Side-chain changes in a minibinder against a Nitrospirota BON domain-containing protein

A tryptophan in a loop near the end of the target chain was the most distinctive residue of the site, which also took in neighboring loops and the polar start of a helix. The target was a BON domain-containing protein from Nitrospirota, possibly a single domain of it, and the binder was a helical miniprotein of 93 residues. All structures and binding effects here were predicted by computation, and none was measured.

Target sequence: MLQLVNEGFVARAVDHDEMICETLVEWYSRRISLRDVSVSVRDGVAILRGRVTTNRDRALAIELAIDAGADDVQDELTLNWPLAA

Starting binder, the initial running best: SREIRRIEAILDVLEPENNKYLERHSSEELAEAAKEEELIERTAQELMKLGEGEAIIKALKGLPLSEPLQGVIIIYMMRSFEAQLAALKAAAQ

In silico complex, binder last:
Amino acid sequence: MLQLVNEGFVARAVDHDEMICETLVEWYSRRISLRDVSVSVRDGVAILRGRVTTNRDRALAIELAIDAGADDVQDELTLNWPLAA
Amino acid sequence: SREIRRIEAILDVLEPENNKYLERHSSEELAEAAKEEELIERTAQELMKLGEGEAIIKALKGLPLSEPLQGVIIIYMMRSFEAQLAALKAAAQ
């Protein structure tokens, strides 16, 4: 049974991702326009899922993810409701 | 350009108004109002002709529409102005 040579490194990576994620959950909860956004962070990449009402809100959610320390953002957001515009 | 700045100024007025409606109405309420697609489109297009954010909001609030419907119309206008902005920025080569 191979034991965990890099447990310290793995623990640091998980803590970093977890810190970014906890920050974004708090920041998104402060903004009514981002109330339907969910976030997960893996290997420094913030994965944004859920719905926003405008493209300004999409851009803000991405900007906040970078500001929280994410190395990159995987934008899986959609606009809610099938409004033509 | 001047047109880009004008549209950005309109969006800067619409955004805080949008947030007020989002605060007062659930996503489900707004989704139900959003079913009035033709009314939303026609009303939004007429209001957008006013060309100025505060005039647009004043006119919208004077119409005999429910608050959730007013909110959806603001969202429609913001999405439409955002699309115009993107097109103008792409053309500005």
């Amino acid at each position: 049974m191979l034991q965990l040579v890099n447990e310290g490194f793995v623990a640091r990576a998980v803590d970093h991702d977890e810190m970014i994620c906890e920050t974004l959950v708090e920041w998104y909860s402060r903004r009514i326009s981002l109330r339907d956004v969910s976030v997960s962070v893996r290997d420094g990449v913030a994965i944004l899922r859920g719905r926003v009402t405008t493209n300004r809100d999409r851009a803000l959610a991405i900007e906040l993810a970078i500001d929280a320390g994410a190395d990159d953002v995987q934008d899986e957001l959609t606009l809610n409701w099938p409004l033509a515009a | 350009s001047r047109e880009i700045r004008r549209i950005e100024a309109i969006l800067d007025v619409l955004e805080p108004e949008n947030n007020k409606y989002l605060e007062r109405h659930s996503s489900e309420e707004l989704a139900e109002a959003a079913k009035e697609e033709e009314l939303i489109e026609r009303t939004a297009q007429e209001l957008m002709k006013l060309g100025e954010g505060e005039a647009i909001i004043k006119a919208l609030k004077g119409l005999p529409l429910s608050e959730p419907l007013q909110g959806v119309i603001i969202i429609y206008m913001m999405r439409s102005f955002e699309a115009q902005l993107a097109a103008l920025k792409a053309a500005a080569q």

The first mutant changed binder asparagine 19 to serine, tyrosine 76 to methionine and arginine 79 to leucine. Asn19, in helix 1, had rested on target Ile32. In helix 5, Tyr76 had touched target Leu83 and Ala84, while Arg79 had hydrogen-bonded to the target backbone at Thr53, Asn80 and Trp81 and lain against target Leu79 and Leu83. The mutant ranked lower and could not be placed reliably on the target. Leucine's side chain cannot form hydrogen bonds, a plausible cost, though the changes were not separated.

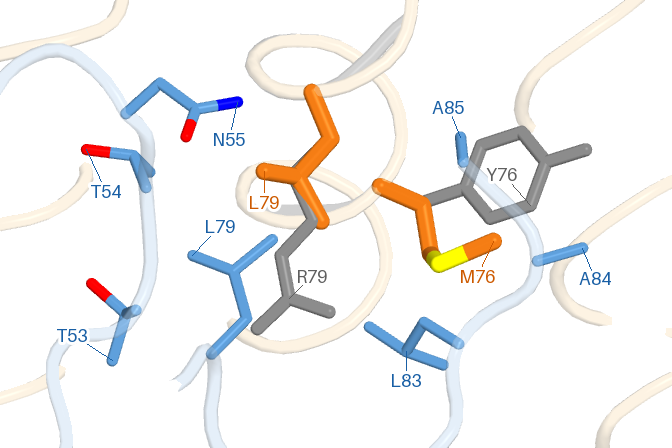
Arginine 79 to leucine and tyrosine 76 to methionine, overlaid on the earlier pose near target Thr53 and Leu83, with old side chains gray, new ones orange and target residues blue. The close-ups each come from a single predicted structure, whose polar contacts are dashed; the text counts only contacts that most of the models share.

Isoleucine 75 to valine, tyrosine 76 to phenylalanine and arginine 79 to lysine came together in helix 5. Ile75 had sat against target Thr53, Trp81 and Leu83, beside the contacts of Tyr76 and Arg79. This set came out behind in the prediction, with no dependable binding geometry. Each change was conservative, but small losses of bulk and hydrogen-bonding groups may have added up.

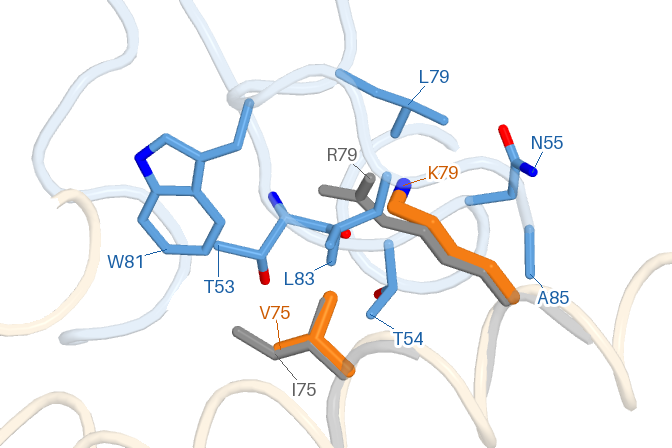
Arginine 79 to lysine and isoleucine 75 to valine, overlaid on the earlier pose near target Thr53, Trp81 and Leu83.

Another mutant combined histidine 25 to glutamate, leucine 30 to lysine and tyrosine 76 to arginine. The backbone of loop residue His25 had hydrogen-bonded to target Arg35, Leu30 in helix 2 had touched target Trp81, and Tyr76 had met target Leu83 and Ala84. The combination was computed to be unfavorable, and its placement was uncertain. Charged groups probably suited these nonpolar surfaces poorly.

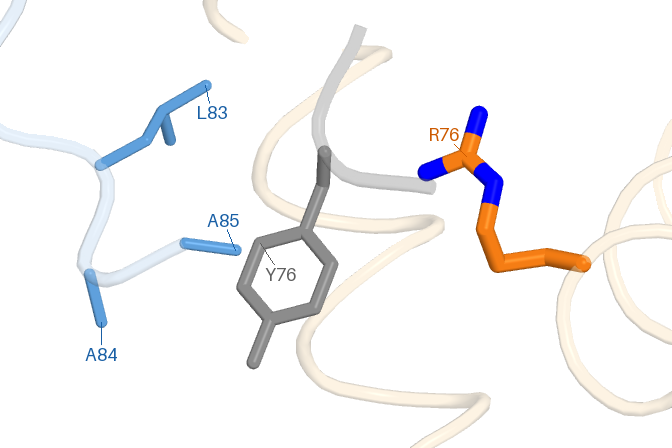
Tyrosine 76 to arginine, overlaid on the earlier pose beside target Leu83, Ala84 and Ala85.

Glutamate 82 to arginine was tried alone. From helix 5, Glu82 had hydrogen-bonded to the backbone of target Asn55 and Arg56 and to the Asn55 side chain. The mutant ranked lower and gave no trustworthy complex. Exposed backbone NH groups at the start of a helix welcome a negatively charged acceptor, a role arginine presumably could not fill.

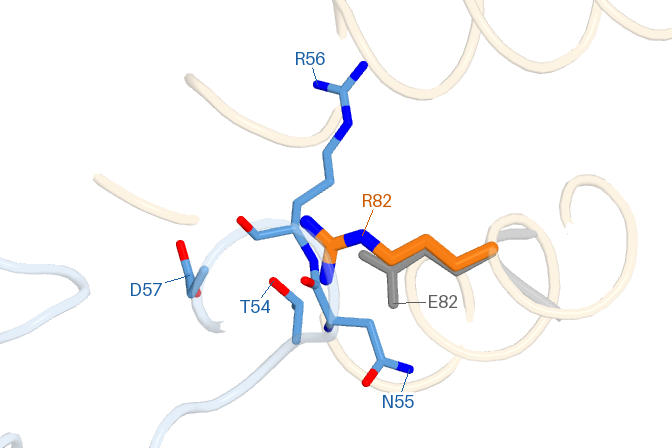
Glutamate 82 to arginine, overlaid on the earlier pose near target Asn55, Arg56 and Asp57.

Glutamate 82 to serine put a small polar residue opposite the same target pair, Asn55 and Arg56. It came out behind in the prediction, with its contacts unresolved. Avoiding a positive charge was thus not enough, which suggested that glutamate's reach, its negative charge or both mattered.

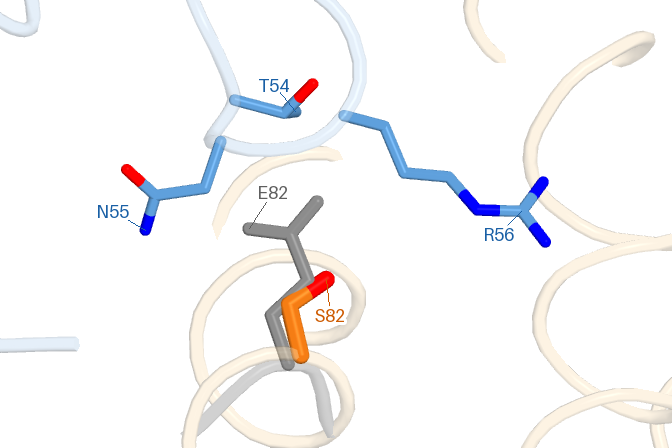
Glutamate 82 to serine, overlaid on the earlier pose near target Thr54, Asn55 and Arg56.

Leucine 22 to glutamate was joined by leucine 30 to phenylalanine and arginine 79 to asparagine. Leu22, in helix 1, had leaned on target Ile32 and Ser33, its backbone bonded to target Arg35. Leu30 had met target Trp81, and Arg79 the target backbone. The mutant ranked lower, without a clear bound arrangement. A charge beside Ile32 or the short reach of asparagine could have contributed.

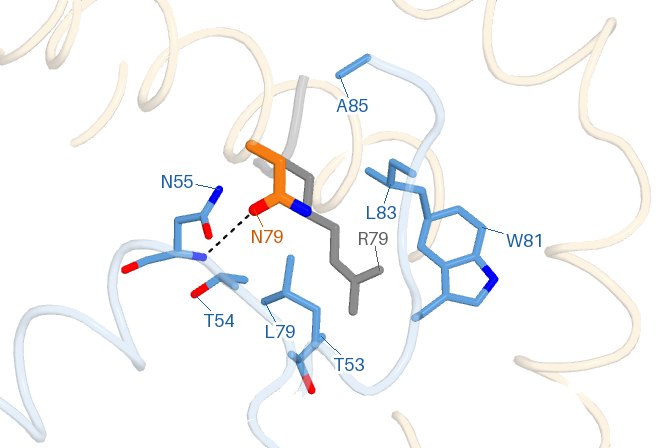
Arginine 79 to asparagine, with target Thr53, Leu79, Trp81 and Leu83.

Next came glutamate 15 to glutamine, leucine 22 to isoleucine and isoleucine 75 to valine. Glu15, in helix 1, had formed a salt bridge with target Arg56 while lying near the like-charged target Asp57. Leu22 and Ile75 had covered target Ile32 and Trp81, respectively. These changes were computed to be unfavorable and left the docking in doubt. Losing the salt bridge and reshaping the packing may have outweighed any relief from repulsion.

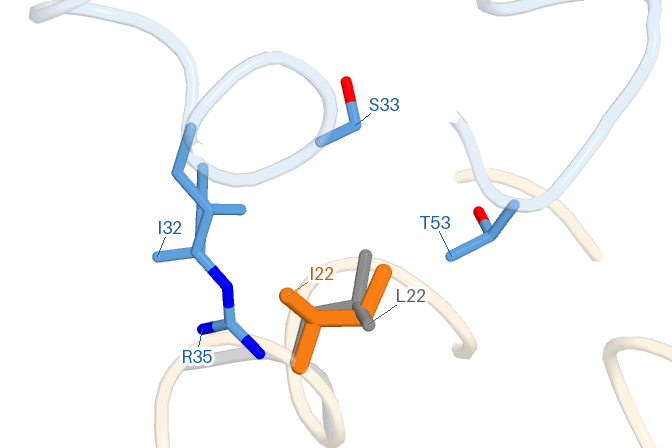
Leucine 22 to isoleucine, overlaid on the earlier pose near target Ile32, Ser33 and Arg35.

Leucine 22 to valine and leucine 30 to tyrosine altered side chains that had touched target Ile32 and Ser33 on one hand and target Trp81 on the other. The pair came out behind in the prediction, and no reliable contacts could be read. Valine is shorter and less suited to a helix, and tyrosine may have been too bulky.

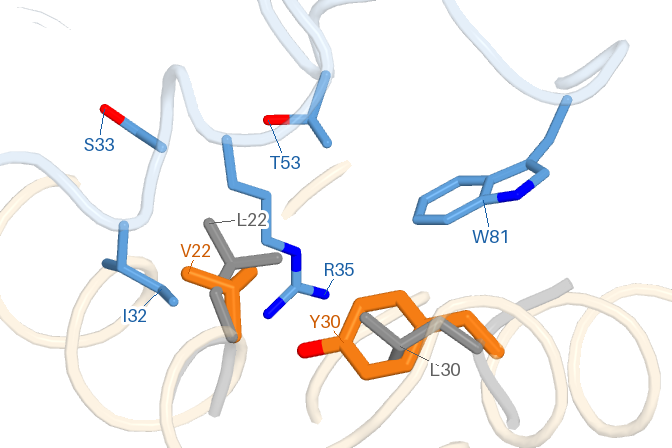
Leucine 22 to valine and leucine 30 to tyrosine, overlaid on the earlier pose near target Ile32, Arg35 and Trp81.

Glutamate 23 to glutamine accompanied leucine 30 to tryptophan and alanine 34 to isoleucine. Glu23, in helix 1, had only grazed target Ile32, whereas Leu30 and Ala34 had held helix 2 against target Trp81. This mutant ranked lower, and its position on the target was unsettled. The larger side chains may have crowded the target's ring.

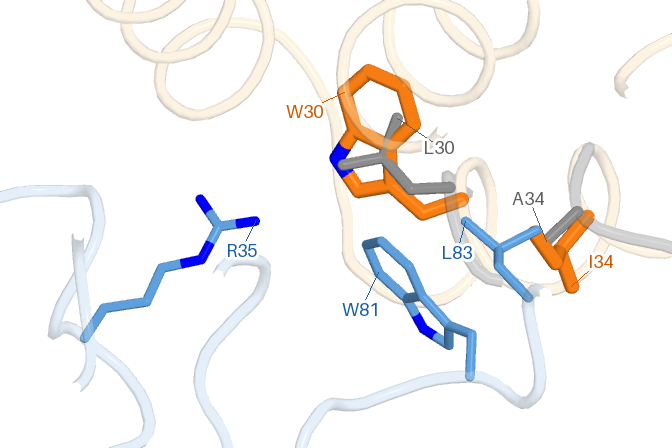
Alanine 34 to isoleucine and leucine 30 to tryptophan, overlaid on the earlier pose near target Arg35, Trp81 and Leu83.

Alanine 31 to glutamate changed another helix 2 residue that had lain against target Trp81. This single change was computed to be unfavorable, with no convincing bound structure. The likely reason was that a close, nonpolar contact tolerated added size or charge poorly.

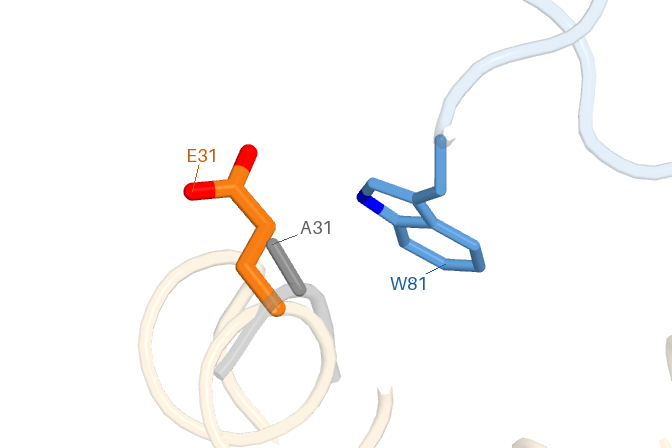
Alanine 31 to glutamate, overlaid on the earlier pose beside target Trp81.

Leucine 22 to valine, arginine 79 to tyrosine and glutamate 82 to alanine were made together. Leu22 had touched target Ile32 and Ser33, and the other two had bonded to the target backbone. The mutant ranked lower than the starting design, still the running best, and its binding mode was unclear. Loss of Glu82 was a reasonable suspect, given the single changes there.

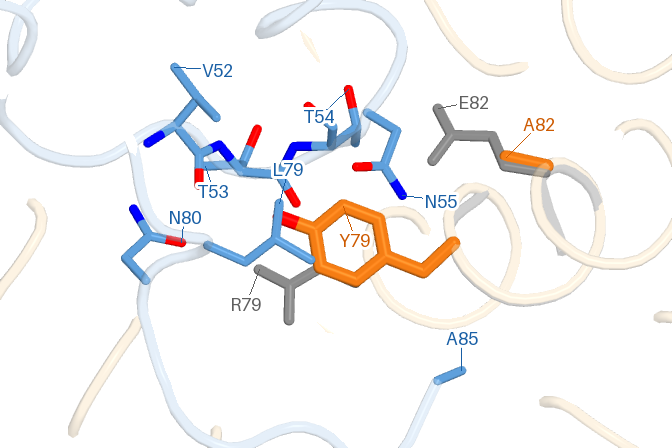
Arginine 79 to tyrosine and glutamate 82 to alanine, overlaid on the earlier pose near target Thr53, Asn55 and Asn80.

Leucine 39 to glutamate was paired with arginine 79 to glutamine. Leu39, in helix 3, had made no lasting target contact, while Arg79 had bonded to the backbone of target Thr53, Asn80 and Trp81. The pair came out ahead in the prediction and became the running best. Gln79 kept the bonds to Thr53 and Asn80 but gave up the one to Trp81 and the packing against target Leu79 and Leu83. Glu39 stayed off the interface. Glutamine may have offered a mix of reach and hydrogen bonding that leucine, lysine, asparagine and tyrosine lacked, but all were tried alongside other changes, and the gain could not be assigned to either position.

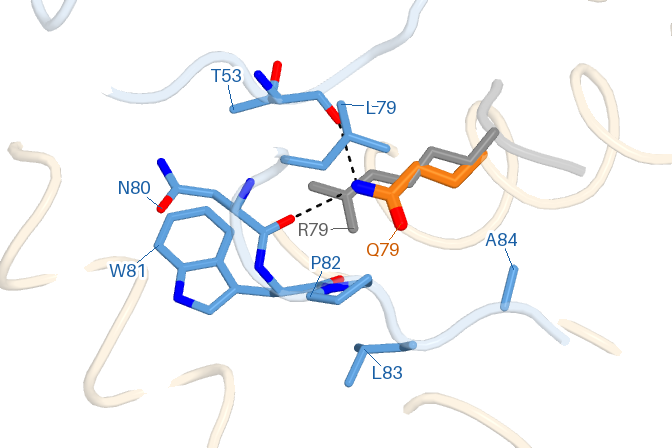
Arginine 79 to glutamine, with target Thr53, Asn80 and Trp81.

On that background, asparagine 19 to aspartate and leucine 30 to phenylalanine replaced residues that had touched target Ile32 and Trp81, respectively. The mutant ranked far lower. Asp19 still met Ile32, but Phe30 lost Trp81 and merely brushed target Arg35. The lost packing, a charge against nonpolar Ile32, or both could have been responsible.

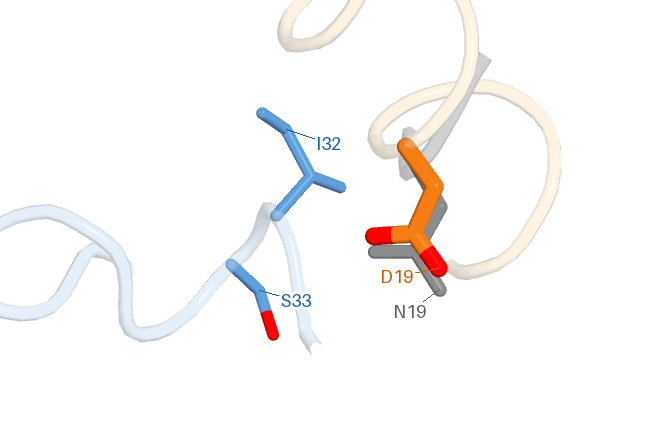
Asparagine 19 to aspartate, with target Ile32 and Ser33.

Phenylalanine 81 to leucine affected a helix 5 residue with no persistent target contact. The prediction was essentially unchanged, and the change was not kept. Leu81 did not engage the target either, consistent with a position outside the interface.

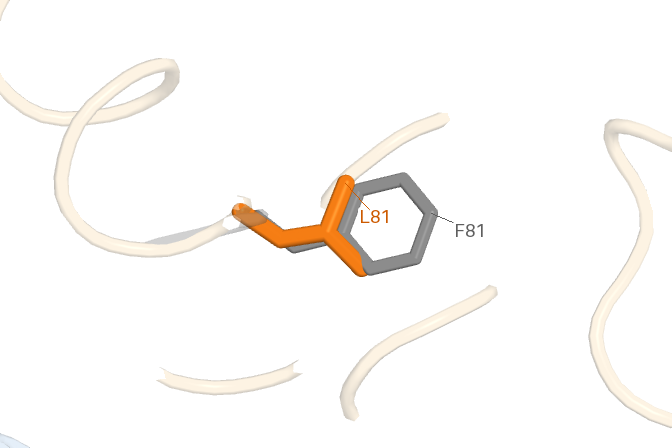
Phenylalanine 81 to leucine, with no target residue near enough to draw.

Arginine 6 to glutamate reversed a charge in helix 1, where Arg6 had lacked any stable contact with the target. The change was computed to be favorable and joined the running best. Glu6 also lacked such contact, so the interface contacts did not explain the gain.

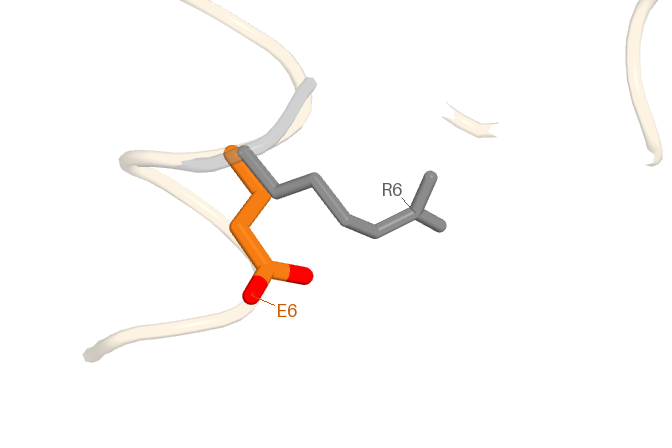
Arginine 6 to glutamate, with no target residue within drawing range.

Isoleucine 7 to valine and asparagine 18 to arginine, in helix 1, were combined with glutamate 37 to glutamine in helix 3. Asn18 had lightly touched target Thr53 and Thr54, and the others had no regular target partner. The mutant ranked far higher, and all three changes were carried forward. Arg18 hydrogen-bonded to Thr53 and formed a salt bridge with target Asp57, while Val7 and Gln37 remained uninvolved. A long, positive side chain plausibly complemented Asp57 and eased its closeness to binder Glu15, although this change was never tested alone.

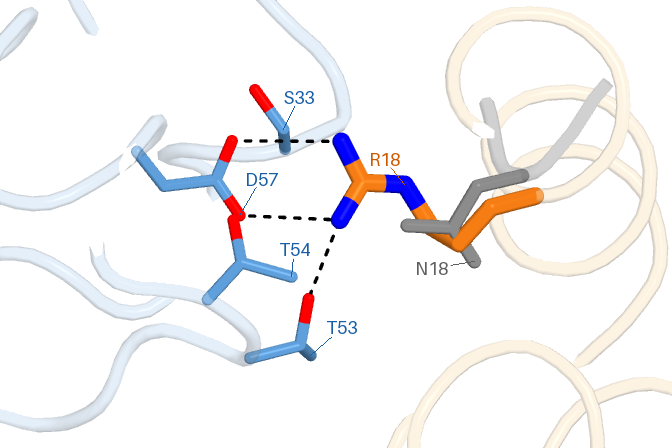
Asparagine 18 to arginine, with target Ser33, Thr53, Thr54 and Asp57.

Glutamate 23 to aspartate shortened a side chain that by then rested on target Ile32. It came out about level with the running best and was not adopted. Asp23 scarcely reached Ile32, suggesting that this contact contributed little.

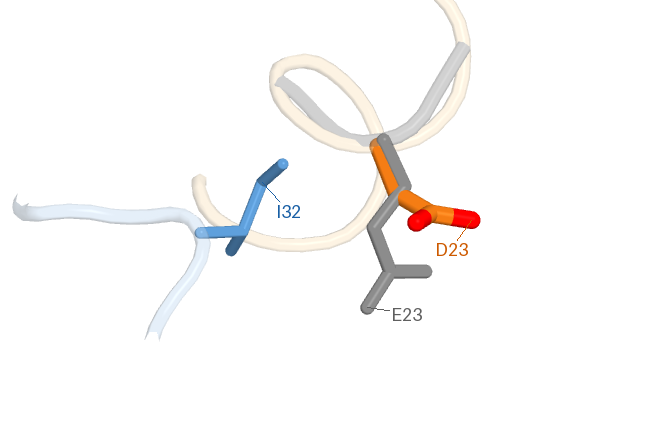
Glutamate 23 to aspartate, beside target Ile32.

Histidine 25 to glutamine changed the loop residue whose backbone had bonded to target Arg35. The ranking hardly moved, and histidine was retained. Gln25 made the same bond, presumably because it did not depend on the side chain.

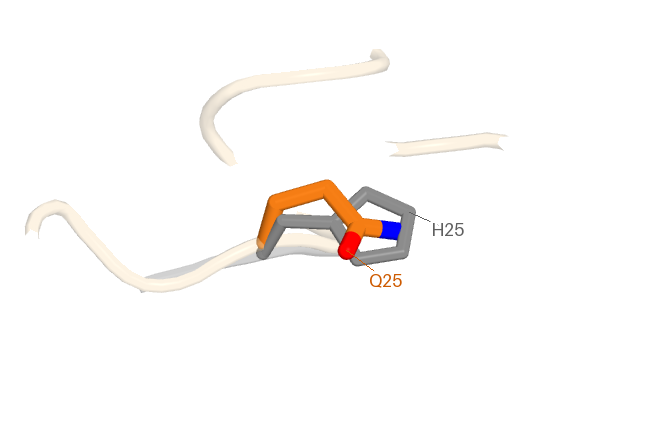
Histidine 25 to glutamine, with no target residue close enough to show.

Methionine 78 to asparagine replaced a helix 5 side chain that had lain against target Thr54. The mutant came out far behind in the prediction and was dropped. Asn78 still touched Thr54, and binder Leu11 gained a contact with target Arg56, so the contacts alone did not account for the result. Short, polar asparagine may have covered the threonine less well or weakened the helix.

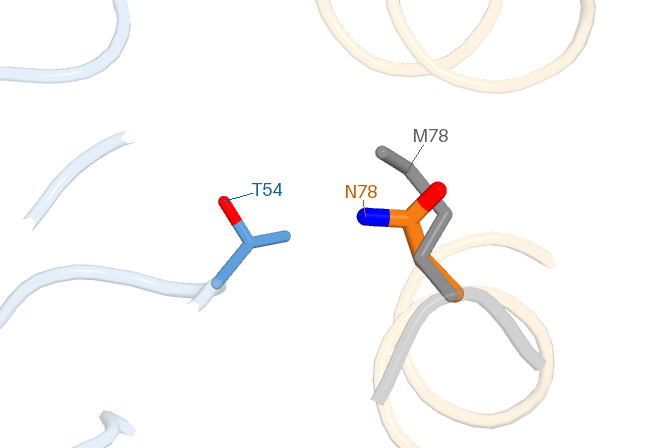
Methionine 78 to asparagine, beside target Thr54.

The best design overall carried arginine 6 to glutamate, isoleucine 7 to valine, asparagine 18 to arginine, glutamate 37 to glutamine, leucine 39 to glutamate and arginine 79 to glutamine. It ranked far higher than the start, and its interface was predicted with confidence.

Final binder sequence: SREIREVEAILDVLEPERNKYLERHSSEELAEAAKEQEEIERTAQELMKLGEGEAIIKALKGLPLSEPLQGVIIIYMMQSFEAQLAALKAAAQ

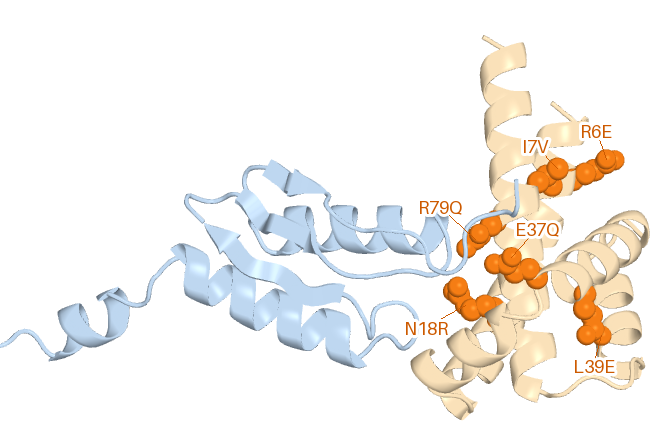
The whole final complex, with the target pale blue, the binder pale orange and side chains that differ from the start as orange spheres.

The predictions favored a binder that met the target's polar patch with matching charges and hydrogen bonds. Binder Asp12 and Glu15 paired with target Arg56, binder Arg18 reached target Asp57 and Thr53, and binder Glu82 bonded to the target backbone at Asn55 and Arg56. The preferred design also used glutamine at binder position 79 to engage the target backbone at Thr53 and Asn80.

Around that patch, the predictions favored keeping the nonpolar packing: binder Leu30, Ala31, Ala34 and Ile75 on target Trp81, Leu22 on target Ile32, Tyr76 on target Leu83 and Met78 on target Thr54. The clearest things to avoid, each shown by a single change, were arginine or serine at binder position 82, glutamate at 31 and especially asparagine at 78. Aromatic or charged residues at 30 and replacements at 22, 75 and 76 were also disfavored, though only in combination with other changes.